Scientist: The target is an anti-sigma factor antagonist from Alteromonadaceae: MKISTQALPQNELLISIEGEFDALGCQSTKNEWDAISTQDNQLDIVLDLSATTFLDSSGVGAIVFLFKRIRAKRGSMKICGANGQPLELLDLLRVHRAIPITSSLHH

The starting binder is a nanobody: QVQLVETGGGLVQTGGSLRLSCKASGRTFAIDELGWFRQAPGKERDFVAKIFVVFGDTTYADSVKGRFTISRDNASNMVYLLMNNLKPEDTAVYYCAALTFGSLGESLGLDADYWGQGTQVTVSS

A model of the two together, with the target as the first chain:
């Protein structure tokens, strides 16, 4: 699992997840999740799952962990590029009730 | 579709210790947060402690910090509340609660998705 970040205009942060977004991936990247979630400024997160090949409940937990912390600082999160098995799991767990989800890519 | 069952309540003397257990079953993969609440006679149900499933981060009510410890065992779907240095004011029914990922509630609170039946803790002076 590889996590990449790209700062965009207007305090928007693009986070891209490559590969398997699972328990091992979450544990190996916890410091990156903490660093993003502890920033003092308001952020608008775009989480790009277009290169995510697998998602499990640990991965969903990490997404929701970040979402709750960003929202507490009056930021926002949306998910883009979700497809295949990752999209199916997000739908099954009703994540869209809290976090906007599209299959469209972010540009 | 999640069931929560508490055990381990009982009578204990002031200064004593007790460990509560909560077994989660059913669609446990959908659980984001687990925690404990308590309700003393004639009072509203109050938050005690919670744990985030993915990273194990914990939050405690001020009244129990340093005395109570919440923990979780992924393999058994068990959540524990270790209560040390118990006081008469800790006397209450203790409830296990769960919040799922798609919930309208944003954090584990009185609007939790699932509740256990409760277990009585009585602390004698």
């Amino acid at each position: 699992m590889k996590i990449s970040t790209q700062a965009l205009p207007q305090n928007e942060l693009l986070i891209s997840i490559e590969g398997e977004f699972d328990a091992l991936g979450c544990q190996s990247t916890k410091n990156e999740w903490d660093a993003i979630s502890t920033q003092d400024n308001q952020l608008d997160i775009v989480l790009d799952l277009s290169a995510t090949t697998f998602l499990d409940s640990s991965g969903v937990g990490a997404i929701v962990f970040l979402f709750k912390r960003i929202r507490a600082k009056r930021g926002s999160m949306k998910i883009c590029g979700a497809n295949g098995q990752p999209l199916e799991l997000l739908d099954l767990l009703r994540v869209h009730r809290a976090i906007p989800i599209t299959s469209s890519l972010h540009h | 579709q999640v069931q929560l069952v508490e055990t381990g309540g009982g009578l204990v003397q002031t200064g004593g210790s007790l460990r509560l257990s909560c077994k989660a079953s059913g669609r446990t993969f959908a659980i984001d947060e687990l925690g404990w609440f308590r309700q003393a006679p004639g009072k509203e149900r109050d938050f005690v402690a919670k744990i985030f499933v993915v990273f194990g981060d914990t939050t405690y009510a001020d009244s129990v910090k340093g005395r109570f410890t919440i923990s979780r065992d992924n393999a058994s779907n068990m959540v524990y509340l270790l209560m040390n240095n118990l006081k008469p004011e800790d006397t209450a029914v203790y409830y296990c609660a769960a919040l799922t990922f798609g919930s309208l509630g944003e954090s584990l609170g009185l609007d939790a998705d699932y509740w256990g039946q409760g277990t009585q803790v009585t602390v004698s002076s």

Where does it sit?

Colleague: On a mostly helical surface, where the target's hydrophobic W33, V60, V64, F65, L92 and L93 lie alongside its basic K30, K68, R69 and R71. Numbering is sequential along each chain, with no antibody scheme. Every structure and every verdict on binding here is computed, not measured.

Scientist: The binder's V54, in CDR2, rests on target S58, G61 and A62, and its F101, in CDR3, covers V60, G61, V64 and L93. Any binding benefit from V54→F with F101→M?

Colleague: None. The pair is a large predicted liability, with no reliable placement on the target. Crowding at 54 or losing the ring at 101 could be responsible.

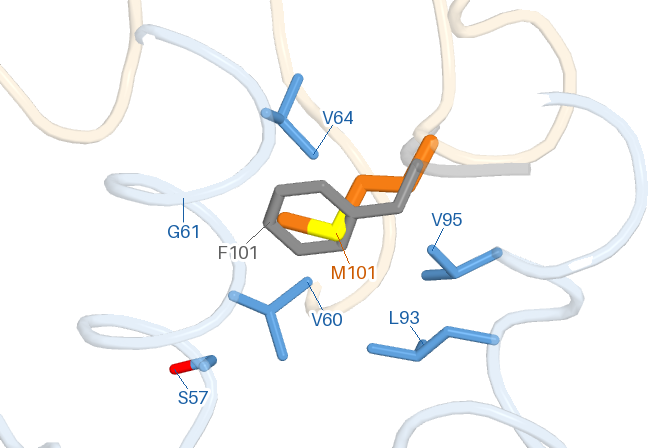
F101→M near target V60, V64 and L93, with the old side chain gray, the new one orange and target residues blue. Here and below, any dashes link polar atoms that lie close in one sampled model; a bond that most other predictions lack is treated as absent in the text.

Scientist: In CDR1, F29 touches target L92 and L93, and D32 forms a salt bridge with target K68. After F29→T and D32→G, does binding go down?

Colleague: Yes, predicted binding falls sharply, and no convincing complex emerges. Giving up hydrophobic cover and a charge pair together probably removes too much support.

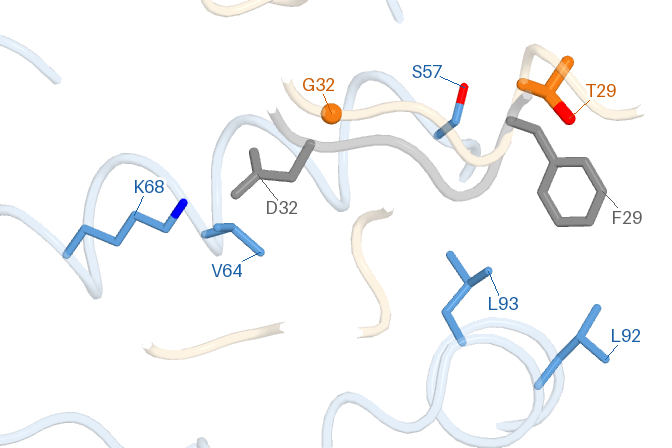
F29→T and D32→G near target K68, L92 and L93.

Scientist: F29 lies against those leucines, while CDR3's E106 touches target R71 and has a backbone hydrogen bond to K68. Does the F29→Q, E106→R variant hold on as well as the starting design?

Colleague: No, it is predicted to hold on less well. Q29 only grazes target S57, while R106 keeps the backbone bond but leaves R71. Uncovering the leucines may outweigh the packing gained elsewhere, though arginine near a basic patch could also hurt.

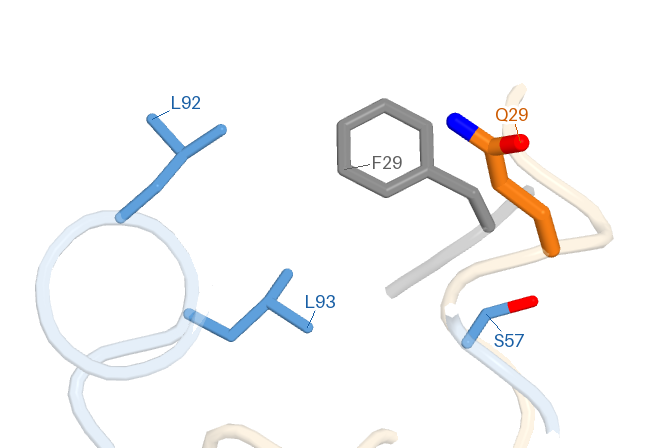
F29→Q near target S57, L92 and L93.

Scientist: Does the nanobody bind better with F29→L and F101→P, replacing the rings over the target's leucines and valines?

Colleague: No, worse in the predictions. L29 still reaches both leucines, but P101 retains only target V60. That suggests proline is too small for this hydrophobic patch, although neither mutation is tested alone.

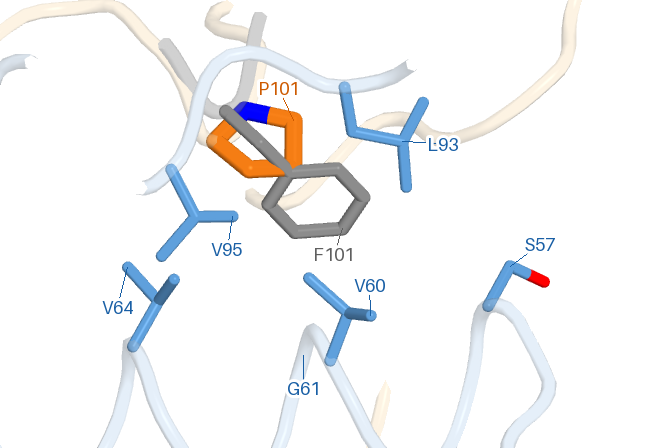
F101→P near target V60, G61, V64 and L93.

Scientist: CDR3's L99 just brushes target K68. Any benefit from L99→D, together with F101→Y on that hydrophobic patch?

Colleague: None. They are a major computed liability. Y101 preserves the ring's packing and adds a hydrogen bond to the backbone of target S57. D99 makes no lasting contact, binder V54 loses target A62, and binder D57 approaches the like-charged target D34. Repulsion or buried polar groups may contribute, but the contacts hardly explain so large a drop.

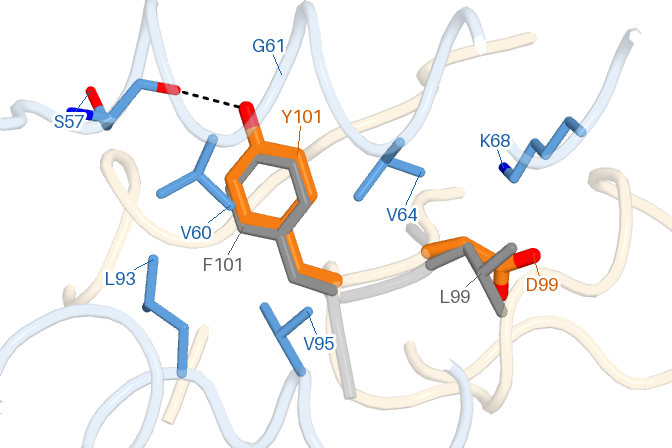
L99→D and F101→Y near target S57, V64, K68 and L93.

Scientist: D32 pairs with target K68, and CDR2's F55 nestles among target C26, K30, W33, A62 and F65. After D32→Y and F55→Y, does binding go down?

Colleague: No, predicted binding goes up instead, and this becomes the working design. Y32 lies against target V64 and K68, while Y55 keeps most of the old packing and hydrogen-bonds to target T29. Binder F52 also gains target V64, and binder D57 gains a salt bridge to K30. Tyrosine seems suited to these partly polar surfaces, but the credit belongs to the pair.

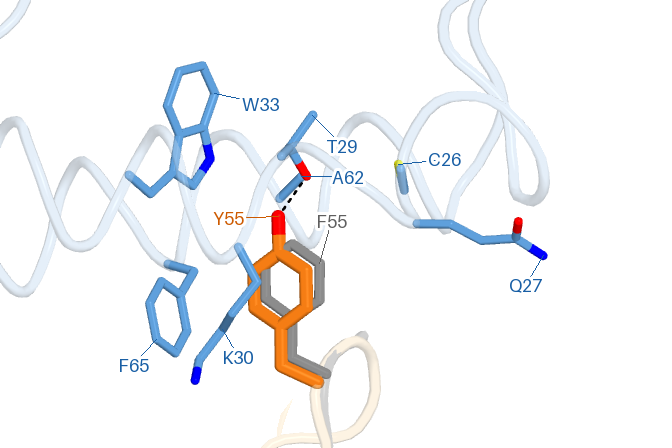
F55→Y near target T29, K30, W33 and F65.

Scientist: CDR2's F52 now contacts target V64 and F65. Does the F52→L variant hold on as well?

Colleague: No, its modelled grip is weaker. L52 keeps F65 but loses V64, and binder Y55 loses its bond to target T29. A ring probably spans this spot better and steadies its neighbours.

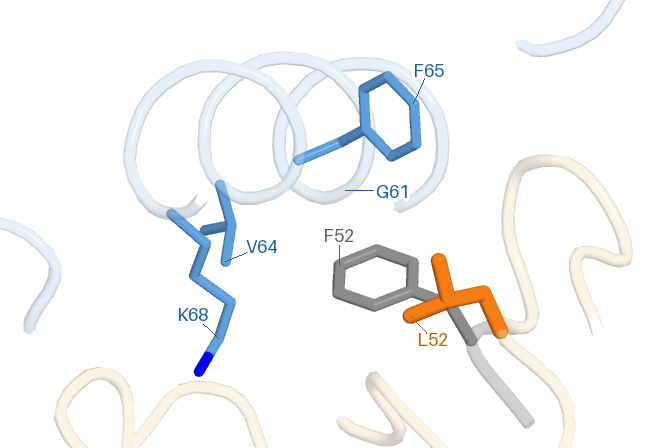
F52→L near target V64 and F65.

Scientist: Y32 leans on target V64 and K68, and CDR3's G105 has a backbone hydrogen bond to target R71. Is binding better with Y32→W and G105→Q?

Colleague: No, it is predicted to be far worse, with no dependable binding arrangement. Tryptophan may be too bulky, or glutamine may strain the loop.

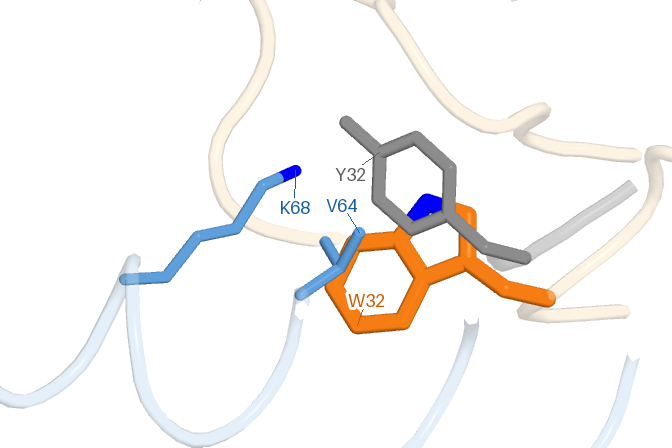
Y32→W near target V64 and K68.

Scientist: F29 touches target L93, and Y55 sits by target W33 and F65, bonded to T29. Any benefit from F29→Y with Y55→I?

Colleague: None. The predicted penalty is large, and the binder's position becomes uncertain. Branched isoleucine may be a poor substitute for a flat ring, though the new hydroxyl at 29 could share the blame.

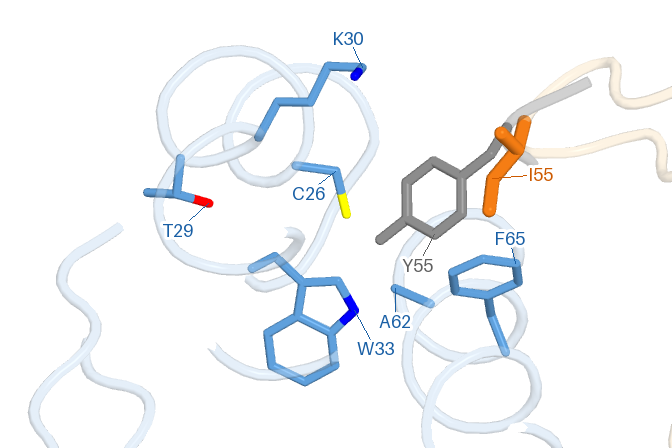
Y55→I near target T29, W33 and F65.

Scientist: CDR1's E33 pairs with target K68 in the starting design but has no steady partner in the working design. After E33→V, does binding go down?

Colleague: Yes, computed binding drops steeply. V33 has no steady partner either, so the contacts don't explain it.

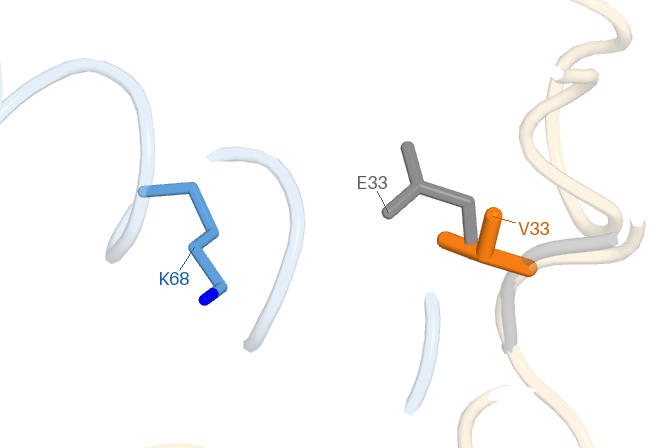
E33→V near target K68.

Scientist: With that same unpartnered glutamate replaced by a ring, does the E33→Y variant hold on as well as the working design?

Colleague: No, it is expected to hold on far less well, and it cannot be placed reliably. Since both replacements suffer, glutamate may support the loop's shape or complement the target's positive charge from a distance.

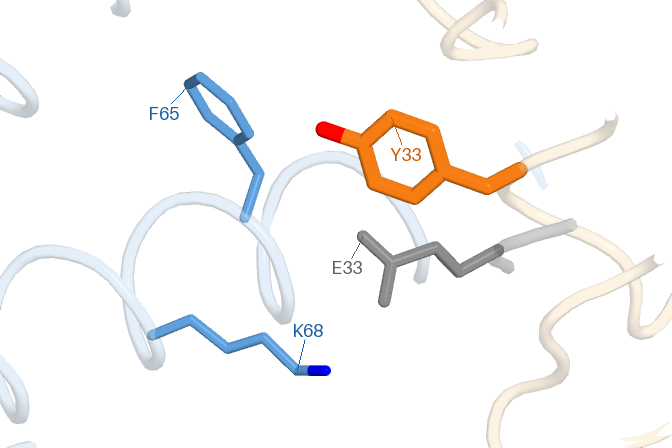
E33→Y near target F65 and K68.

Scientist: Y55 bonds to target T29 and fits against K30, W33, A62 and F65. Does the nanobody bind better with Y55→N alone?

Colleague: No, far worse by prediction, and no trustworthy pose remains. Asparagine can form hydrogen bonds, but probably lacks the reach and broad surface this pocket needs.

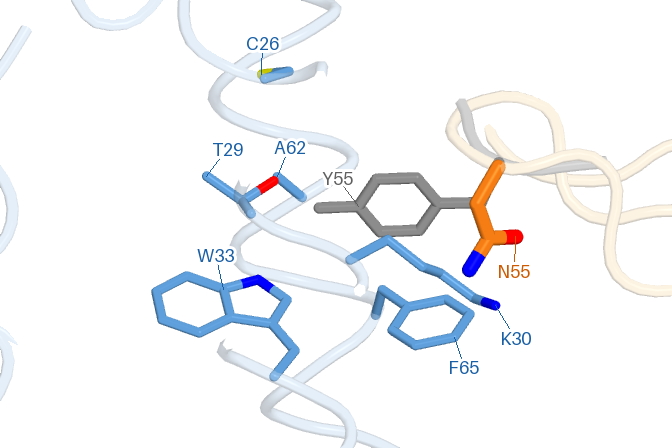
Y55→N, laid onto the earlier design's pose, near target T29, W33 and F65.

Scientist: Back at F52, which rests on target V64 and F65, any benefit from F52→Y?

Colleague: Yes, a predicted benefit, and it joins the working design. Y52 sits against target G61 and F65 and hydrogen-bonds to their backbone. The ring likely preserves packing while the added hydroxyl anchors it to the helix.

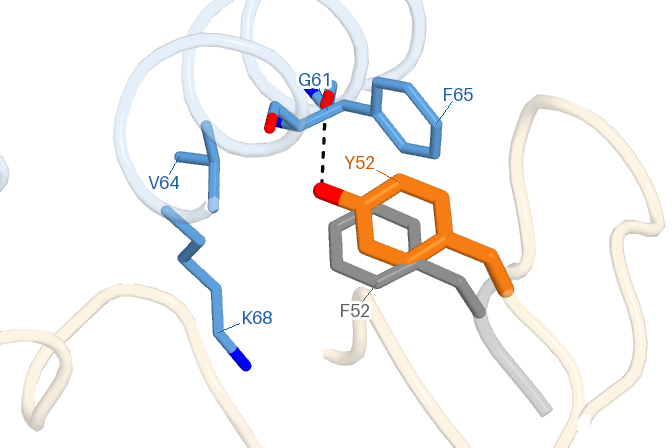
F52→Y near target G61, V64 and F65.

Scientist: Y32 now hydrogen-bonds to target K68 besides touching it and V64, and Y55 still bonds to target T29. After Y32→N and Y55→F, does binding go down?

Colleague: Yes, a long way in the predictions. N32 scarcely reaches V64 or K68, while F55 fills the pocket without the T29 bond. Either loss could matter, and extra CDR3 contacts apparently don't compensate.

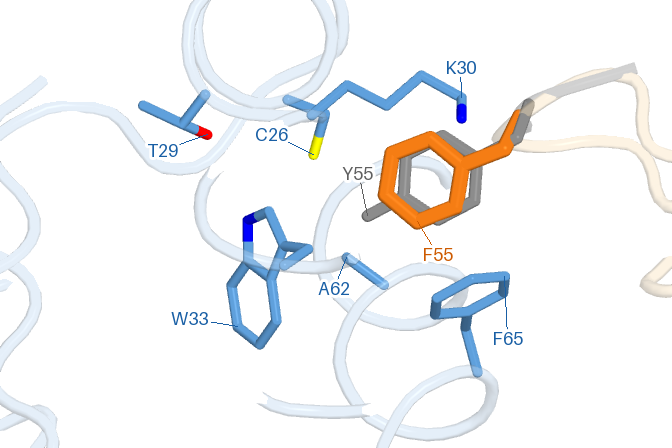
Y55→F near target T29, K30, W33 and F65.

Scientist: In CDR3, G102 only skims target L93, R94 and R97, and L104 contacts target V64 and A98. Does the G102→Y, L104→I variant hold on as well?

Colleague: Yes, and even better by prediction, so both mutations are kept. Y102 lies across target L93 and R94. I104 retains the old contacts and adds target F67 and V95, and both it and binder E106 gain backbone hydrogen bonds to K68. Fuller coverage of this surface is the likely reason, though each mutation's share is unknown.

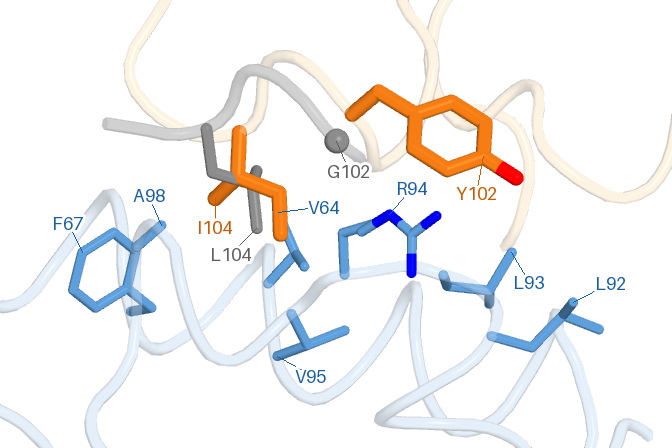
G102→Y and L104→I near target F67, L93, R94 and V95.

Scientist: G105 and E106 make backbone hydrogen bonds to target R71 and K68, respectively. Is binding better with G105→S and E106→K?

Colleague: No, predicted binding is about the same, so the working design stays. S105 loses its bond and only brushes target R71 and A98. K106 keeps the K68 bond, plausibly because a backbone contact depends little on side-chain charge.

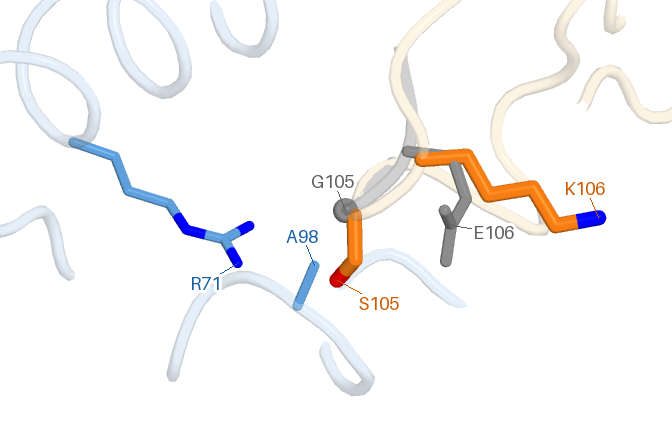
G105→S and E106→K near target R71 and A98.

Scientist: Which design comes out best overall?

Colleague: The one carrying D32→Y, F52→Y, F55→Y, G102→Y and L104→I. Its interface is modelled confidently, and it is predicted to bind far better than the start: QVQLVETGGGLVQTGGSLRLSCKASGRTFAIYELGWFRQAPGKERDFVAKIYVVYGDTTYADSVKGRFTISRDNASNMVYLLMNNLKPEDTAVYYCAALTFYSIGESLGLDADYWGQGTQVTVSS

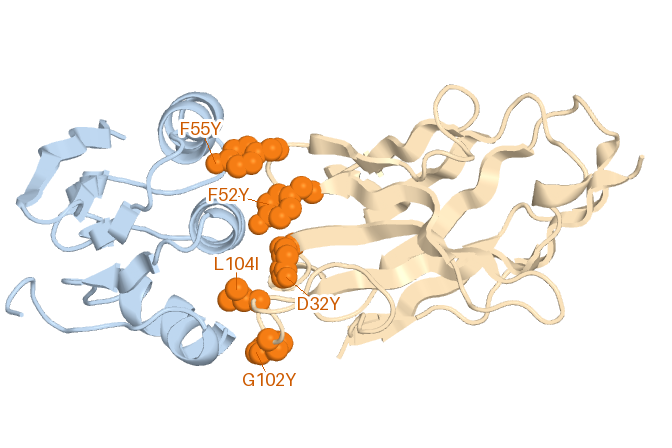
The final complex, with the target pale blue, the binder pale orange and the side chains that differ from the start as orange spheres.

Scientist: So what does this target want from a binder?

Colleague: The predictions favor aromatic rings on its hydrophobic surface, with hydroxyls where polar partners lie within reach. Binder Y55 fills the pocket by target W33 and F65 and bonds to T29, Y52 engages the helix backbone, and Y32 meets target V64 and K68. Binder F29, F101, Y102 and I104 cover the patch around target V60, V64, L93 and V95. At the edges, binder D57 pairs with target K30 and R69, while positions 105 and 106 contribute backbone bonds and tolerate some change.

The predictions disfavor replacing the rings at binder positions 52 and 55 with smaller, nonaromatic side chains. Shrinking 29, 32 or 101 also looks risky, as does tyrosine at 29 or 101, although that evidence comes from paired mutations. They also favor keeping the binder's E33, so a residue without a steady contact is not necessarily free to change.